# Substitutions in a minibinder against a GST N-terminal domain-containing protein

The binder covered a surface of mixed chemistry on its target, a GST N-terminal domain-containing protein from Paracoccaceae. One part was a largely hydrophobic stretch of helices and a connecting loop, interrupted by a lysine. Another was a loop rich in charged residues.

Target sequence: MLELIVYAPAFGLISGSPFAVKAMCMVANSGQEFRFNIQSDPRKQPKQKMPVLHHGTKIIPDSDQIRDYLESTFNLDFDANLAPQQRATSRAIIRMIEEHLYFAIYANRWQGDKHWAITREQFMGGAPKIIQVLVGNKIRKGAVQQLIGQGMGRHSPKEQLDRAQKDITAIADLLGSQKFLFGNAPTAADYSVAPMLEAAHSFPIANGMTDLVEAHPNLLAYIKRAHEEFYPDA

Starting binder, 82 residues: SKEELLELLEELKDDFKKFLKEVLPNDEEQYKKNSKILDKFFDKAFKAVEDDDDEDDEELLNKIMSGIDAIIDKLFIKLFIQ

Co-folded model of the target and the binder:
């Protein structure tokens, strides 16, 4: 029995973290019995982040390590039919998505006052308003400091959207008319890209980030295909 | 007034407990641990307000708010960032 510890749903997504959604998809397509365990406090986890996979007494943090564990333990290869050059391209795509585009989405949700109020409601809407303000303001301050330290937070909102546009356009062009990034069946890159594009597109109000995904009908269709093909059922 | 401060503190304590339960719905042991930390803080805050002989509560309120800031850091920060 696999147990995956994930953040709660947010923004209309099955988990508020695209990395958790990635891991949910990998676990659901491992051929193994599984369940999801929603938790809010990551500080008990080995890297103080989610997702975290539990398998018996084994505890595997981090979505990349979870992939490695699933593949080695259950003799799986999410890239089984990819040539070495395609596997190299897959790794480059995953890094662009997870190490660059992600932080533009993060900045879009947390840095602007208008979007922050909506993000706060997504994570804290069940709490009394005084708590939302007191706790939310400190959480937001930490998030903004992280973005500045990482680098994306030092760019203007227009520069952040320009960076995101280039990444999203590159993915749209790589997908083209294909069902998935490398053909008719999903591979590891799709488990990363589809949740991340959905995260970019899924915000309660239309904004510059959601417009970037909306501009590409093939990406909108792709997200729908991902849900039909490899997302876990609710 | 002292009575108004005590009422505010009681409401704030209840609000923090509600939120703590919301963010730890599946971890009863951690909820109980963190709830005790909240109880200890607010017990000290109630006592400080009750024992204050001064009618000017500005310095006392600042001290309490600083303690609330520290509690937020300890119990709630980074719960939702990913």
């Amino acid at each position: 029995m696999l147990e995956l510890i994930v953040y709660a749903p947010a923004f209309g997504l099955i988990s508020g973290s695209p990395f958790a959604v990635k891991a949910m998809c990998m676990v659901a397509n491992s051929g193994q019995e599984f369940r999801f365990n929603i938790q809010s406090d990551p500080r008990k986890q080995p890297k103080q982040k989610m997702p975290v996979l539990h398998h018996g007494t084994k505890i595997i943090p981090d979505s990349d390590q979870i992939r490695d564990y699933l593949e080695s333990t259950f003799n799986l290869d999410f890239d089984a039919n990819l040539a070495p050059q395609q596997r190299a391209t897959s790794r480059a795509i995953i890094r662009m998505i997870e190490e660059h585009l992600y932080f533009a989405i993060y900045a879009n949700r947390w840095q602007g006052d208008k979007h922050w109020a909506i993000t706060r409601e997504q994570f804290m809407g069940g709490a009394p308003k005084i708590i939302q303000v007191l706790v939310g303001n400190k959480i937001r301050k930490g998030a903004v400091q992280q973005l500045i330290g990482q680098g994306m937070g030092r760019h203007s909102p227009k520069e952040q959207l320009d960076r995101a546009q280039k990444d999203i356009t590159a993915i749209a062009d790589l997908l083209g008319s294909q069902k998935f990034l490398f053909g008719n069946a999903p591979t590891a890159a799709d488990y990363s890209v589809a949740p991340m594009l959905e995260a970019a597109h899924s915000f309660p109000i239309a904004n510059g980030m959601t417009d970037l995904v909306e501009a590409h009908p093939n990406l909108l269709a792709y997200i729908k295909r991902a849900h039909e093909e490899f997302y876990p059922d609710a | 007034s002292k009575e108004e401060l005590l009422e505010l503190l009681e409401e704030l304590k209840d609000d923090f407990k509600k939120f703590l339960k919301e963010v730890l719905p599946n971890d009863e042991e951690q909820y109980k641990k963190n709830s005790k930390i909240l109880d200890k803080f607010f017990d000290k805050a109630f006592k400080a307000v009750e024992d204050d002989d001064d009618e000017d509560d500005e310095e006392l309120l600042n001290k309490i708010m600083s303690g609330i800031d520290a509690i937020i850091d300890k119990l709630f920060i980074k719960l939702f960032i990913q």

The binder had three helices and a short C-terminal tail. Its first helix lay against target M124, A127, P128, I130, I131 and V135, and its third met target L134, V135 and K138. The tail reached target Y102, Y106, I139 and A143, while several parts of the binder approached the target's charged loop at D41, R43 and K44.

All structures and effects on binding described here were computed, not measured, and the predictions may be mistaken. Each trial made one or more substitutions in the binder and was compared with the running best.

## Trial 1

The substitution was E to M at position 22, in the first helix, where glutamate had only grazed target G126 and A127. It was predicted to strengthen binding and entered the running best. Methionine settled against both residues and also reached target M124. A flexible, nonpolar side chain probably suited this uncharged patch better than a carboxylate did.

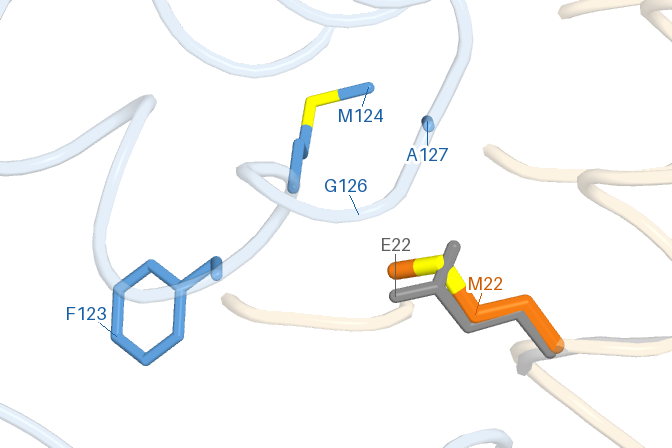
E to M at position 22, with the old side chain in gray, the new one in orange, and target F123, M124, G126 and A127 in blue. Each close-up shows one of several predicted models, with close polar atoms joined by dashes; the text counts only contacts that most of the models share.

## Trial 2

Near the end of the third helix, L to V at position 75 replaced a residue with a backbone hydrogen bond to target R43. Predicted binding weakened, so leucine stayed. Valine hardly met R43, and other contacts disappeared: binder K74 with target R43, binder F80 with target F123, and binder Q82 with target Y7. Valine branches close to the backbone and favors helices less than leucine, so it may have shifted the helix end and the tail beyond it.

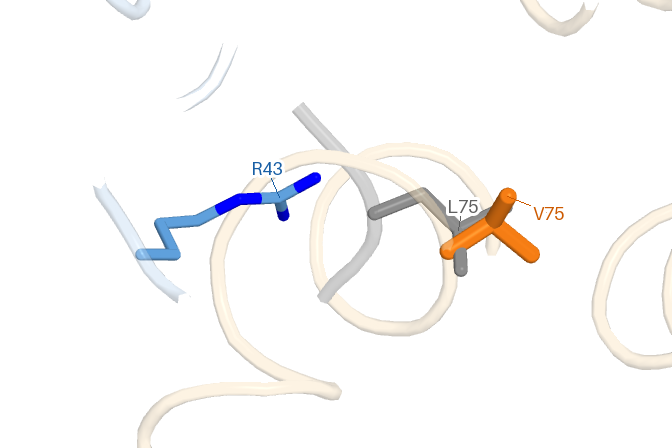
L to V at position 75, beside target R43.

## Trial 3

D to N at position 73 removed the charge from a third-helix residue that formed a salt bridge with target K138. Predicted binding was about the same, and the running best kept aspartate. Asparagine hydrogen-bonded to K138, which may have been an adequate replacement. In the tail, binder F80 gained a backbone hydrogen bond with target S40, while binder Q82 lost its bond to target Y102.

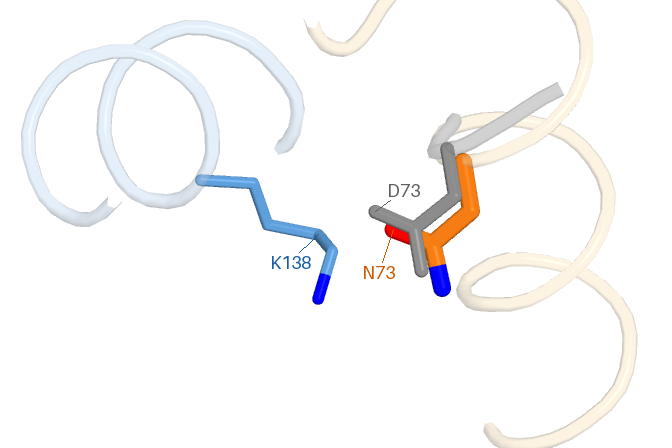
D to N at position 73, beside target K138.

## Trial 4

This trial combined D to S at position 69 with K to H at position 78. The aspartate, in the third helix, had rested against target K138 in a salt bridge, and the lysine, in the tail, had hydrogen-bonded to target Q48. The pair was predicted to strengthen binding, and both were carried forward.

Serine held K138 through a hydrogen bond, histidine lay against target R43, and binder L79 gained contact with target S40. Replacing lysine with a mostly neutral ring may have made it easier to sit beside a positive arginine, although neither substitution was tested alone.

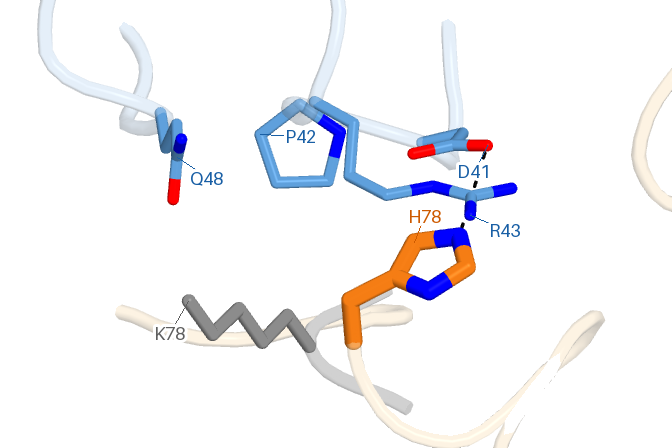
K to H at position 78, with target D41, P42, R43 and Q48.

## Trial 5

D to M at position 15 came with F to T at position 80. The aspartate had touched target P128, I130 and I131 from the first helix, and the phenylalanine had touched target F123 and M124 from the tail. The prediction was much weaker binding, and neither was kept. Methionine preserved the aspartate's contacts, whereas threonine retained F123 but lost M124. Removing a large ring from hydrophobic surroundings seemed the likelier cause, though the pairing left that unproven.

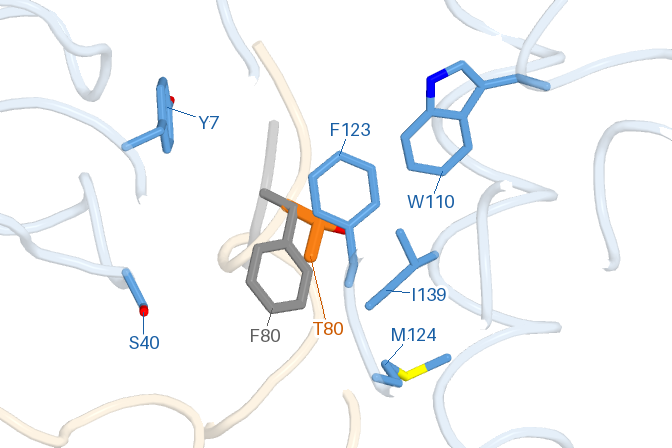
F to T at position 80, among target Y7, S40, W110, F123, M124 and I139.

## Trial 6

I to Y at position 72 changed a third-helix residue nestled against target L134, V135 and K138. It was predicted to weaken binding greatly, so isoleucine remained. The resulting complex was too uncertain for the tyrosine's contacts to be read. Plausibly, a long aromatic side chain could not fit the space that isoleucine had occupied.

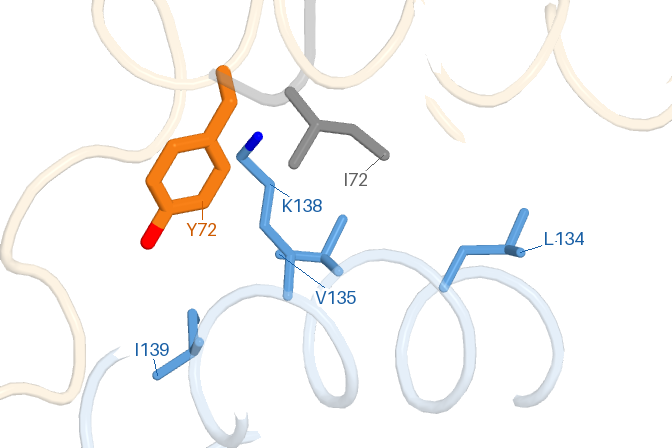
I to Y at position 72, with target L134, V135, K138 and I139.

## Trial 7

The substitutions were F to E at position 19 and L to P at position 79. From the first helix, phenylalanine had spanned target M124, A127, I131 and V135, while the tail leucine had met target S40 and D41. Predicted binding fell sharply, and both were discarded. Neither new residue could be placed reliably. Burying a charge among nonpolar residues is costly, and proline restricts the backbone, so either or both could have been responsible.

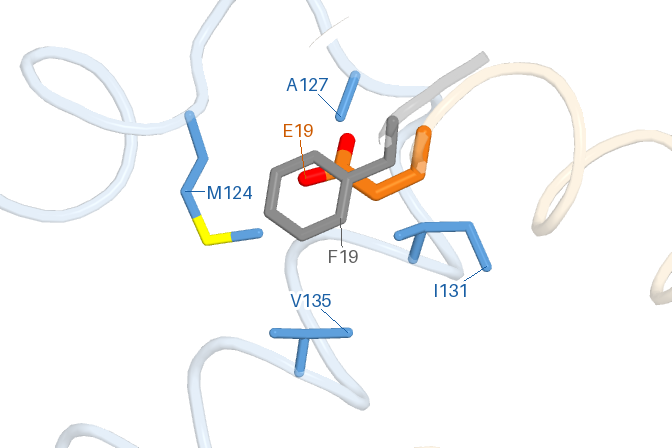
F to E at position 19, with target M124, A127, I131 and V135.

## Trial 8

In the tail, I to T at position 81 altered a residue that by then made a backbone hydrogen bond to target Y7. Binding was predicted to change little, and the running best stood. Threonine made the same bond, presumably because an interaction through the backbone did not require a particular side chain.

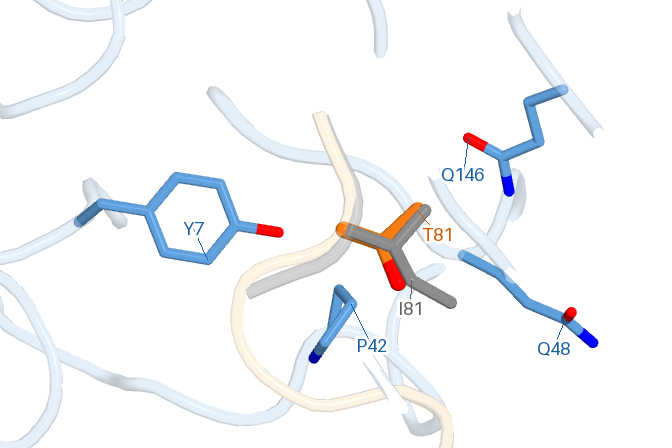
I to T at position 81, with target Y7, P42, Q48 and Q146.

## Trial 9

N to D at position 34 was paired with Q to M at position 82. The asparagine, in the second helix, had made no consistent contact with the target, and the terminal glutamine had touched target Y7 and S17. Together they were predicted to strengthen binding, and this design became the running best.

Aspartate formed a salt bridge with target R43, and methionine added target G16 and F123 to the glutamine's contacts. Binder L24 now met target D41, and binder I81 met target A143. In exchange, binder M22 left target M124, binder L79 left target D41, and binder K74 lost its backbone hydrogen bond to target R43. Both charge pairing and fuller nonpolar packing could have helped, but their shares could not be separated.

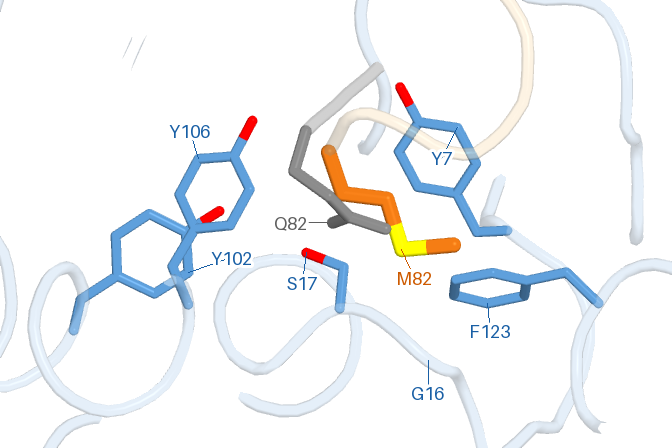
Q to M at position 82, among target Y7, G16, S17, Y102, Y106 and F123.

## Trial 10

K to E at position 74 accompanied I to Q at position 81. The lysine had only brushed target R43, while the isoleucine now lay against target I139 and A143. Predicted binding stayed roughly level, and neither was adopted. Glutamate also remained at the fringe of R43. Glutamine hydrogen-bonded to target Q146 and made a backbone hydrogen bond to target Y7, while binder Q30 lost contact with target K44. The new polar contacts may have offset the lost packing.

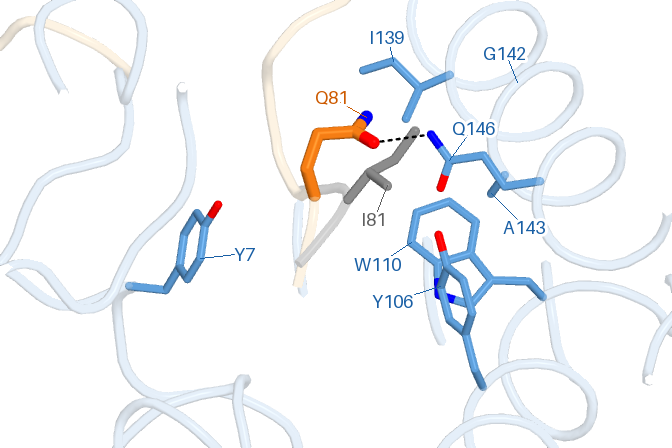
I to Q at position 81, with target residues including Y7, I139, A143 and Q146.

## Trial 11

H to G at position 78 removed a side chain from the tail, where histidine had been lying against target D41, P42 and R43 and hydrogen-bonding to D41 and R43. This was predicted to weaken binding, and histidine was retained. Glycine made only glancing contact with P42. Binder L75 gained a backbone hydrogen bond to target R43 and binder L79 returned to target D41, but these apparently could not make up for the missing ring.

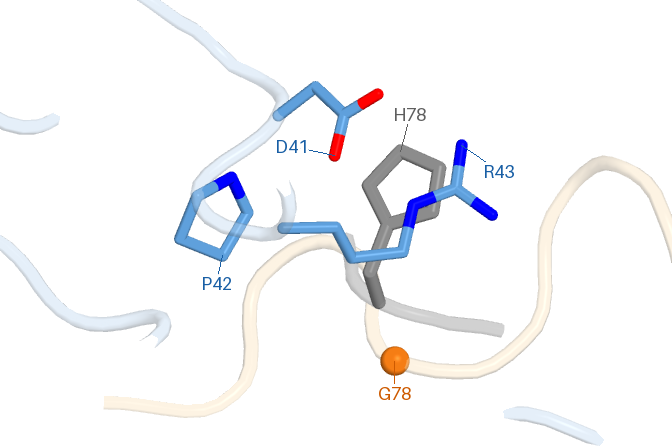
H to G at position 78, beside target D41, P42 and R43.

## Trial 12

This trial joined F to L at position 76 with H to Y at position 78. Phenylalanine had rested on target V135 from the end of the third helix, and histidine had engaged target D41, P42 and R43. Far weaker binding was predicted, and the pair was dropped.

Leucine found no lasting contact, and tyrosine lay against R43 without the histidine's hydrogen bonds. Binder I77 lost target K138, and binder F80 lost target F123 and M124, although binder M65, D73 and M82 gained packing against target L134, K138 and Y106, respectively. The tail seemed to have been displaced, and either substitution could have contributed.

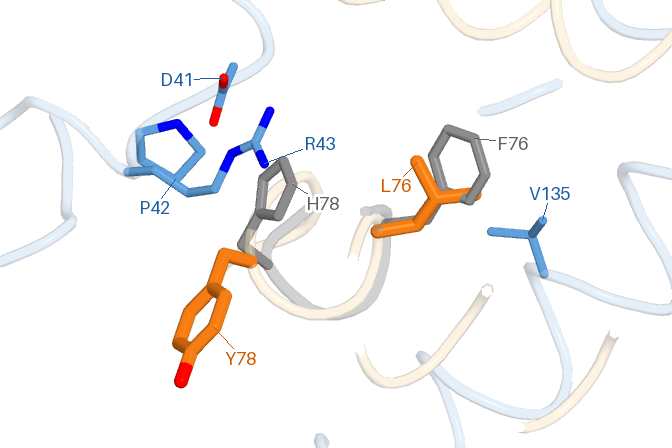
H to Y at position 78 and F to L at position 76, with target D41, P42, R43 and V135.

## Trial 13

H to S at position 78 put a small polar residue in place of the ring that met target D41, P42 and R43. The modelled binding weakened, leaving the running best unchanged. Serine only skimmed P42 and R43. Binder L79 regained target D41, and binder I81 traded its packing against target I139 and A143 for a backbone hydrogen bond to target Y7. Serine can form hydrogen bonds, but it was probably too short to span this loop as histidine did.

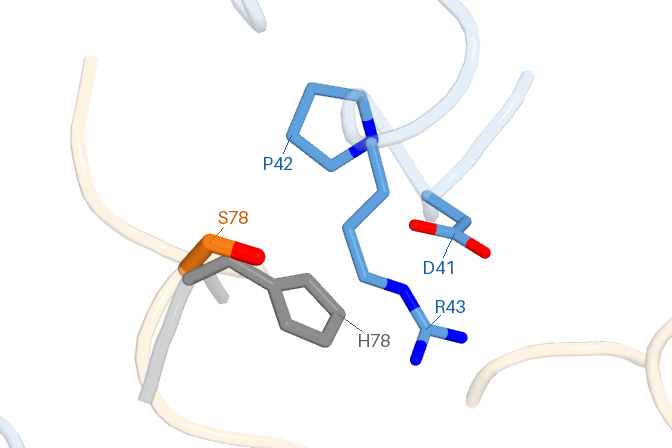
H to S at position 78, beside target D41, P42 and R43.

## Trial 14

At the start of the tail, I to V at position 77 shortened a side chain that leaned on target K138 and I139. There was little difference in predicted binding, and isoleucine stayed. Valine scarcely reached either residue, suggesting that close packing here contributed little.

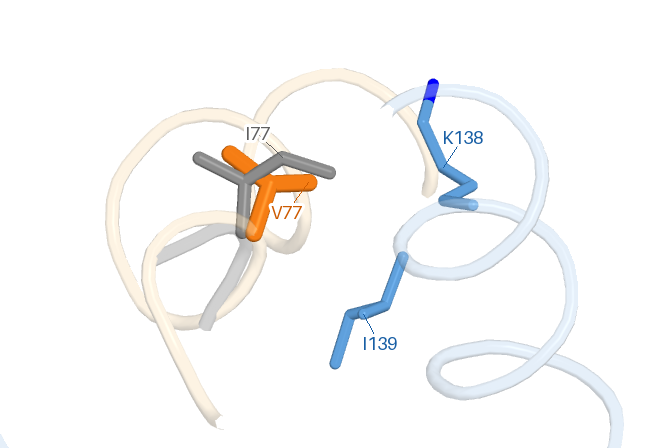
I to V at position 77, beside target K138 and I139.

## Trial 15

L to Q at position 24 was combined with I to Q at position 81. The leucine, in the loop after the first helix, had touched target D41, and the isoleucine had touched target I139 and A143. Binding was predicted to hold about steady, and neither was carried forward.

Binder Q24 kept the D41 contact and added a hydrogen bond to it, while binder Q81 hydrogen-bonded to target Q146. Target R43 regained its backbone hydrogen bond with binder K74 but lost its hydrogen bond with binder H78, and binder D34 came close to the like-charged target D41. The gains and costs may have cancelled.

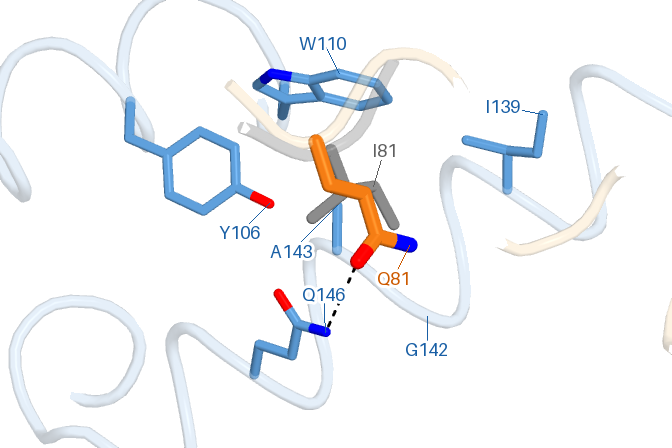
I to Q at position 81, among target Y106, W110, I139, G142, A143 and Q146.

## Trial 16

D to W at position 15 and I to F at position 72 introduced aromatic rings. The aspartate had contacted target P128, I130 and I131, and the isoleucine target L134, V135 and K138. The combination was predicted to weaken binding severely and was set aside. No dependable placement emerged for either ring. Crowding at position 72 would agree with the tyrosine result in trial 6, but the bulky tryptophan could also have interfered.

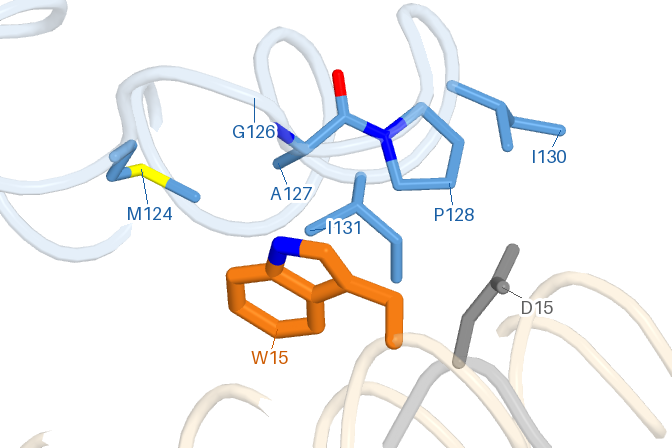
D to W at position 15, with target residues including P128, I130 and I131.

## Trial 17

K to E at position 74, this time alone, reversed the charge of a third-helix residue at the edge of target R43. Predicted binding was essentially unchanged, and lysine remained. Glutamate likewise hardly reached R43, and binder H78 lost its packing against target D41. An opposite charge probably offered little because it did not form a salt bridge.

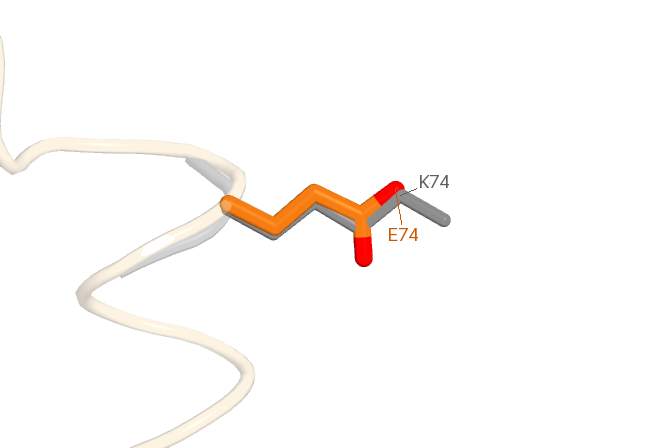
K to E at position 74, with no target residue near enough to be drawn.

## What the predictions favored

The best design overall came from trial 9 and was predicted to bind far more strongly than the start, with a confidently modelled interface. It carried E to M at position 22, N to D at position 34, D to S at position 69, K to H at position 78 and Q to M at position 82.

Final binder: SKEELLELLEELKDDFKKFLKMVLPNDEEQYKKDSKILDKFFDKAFKAVEDDDDEDDEELLNKIMSGISAIIDKLFIHLFIM

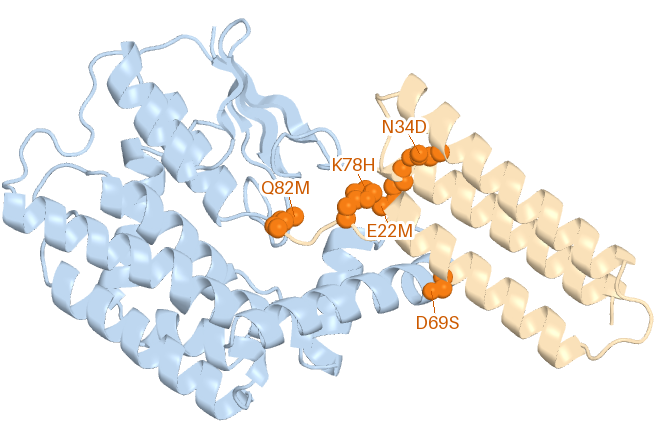
The final complex, with the target in pale blue, the binder in pale orange, and side chains that differ from the start as orange spheres.

The predictions favored a nonpolar face against the target's hydrophobic stretch: an aromatic residue at binder position 19, a compact aliphatic one at 72 and methionine at 22, alongside binder L12, F16 and F76. In the tail they favored phenylalanine at 80, against target W110, F123, M124 and I139, and methionine at 82. Of these positions, only 22 and 72 were tested alone.

Around the target's charged residues, the favored design used polar side chains that could reach a partner. Histidine at 78 spanned target D41 to R43, aspartate at 34 paired with target R43, and binder D27 paired with target K44. Target K138 was met by serine at 69 and by either aspartate or asparagine at 73. Positions 24, 74, 77 and 81 tolerated the substitutions tried, with no predicted gain.

The predictions argued against aromatic bulk at 72, valine at 75 and very small residues at 78. With less certainty, because the substitutions came in pairs, they also disfavored a charge at 19, smaller side chains at 76 and 80, tyrosine at 78, proline at 79 and large hydrophobic residues at 15.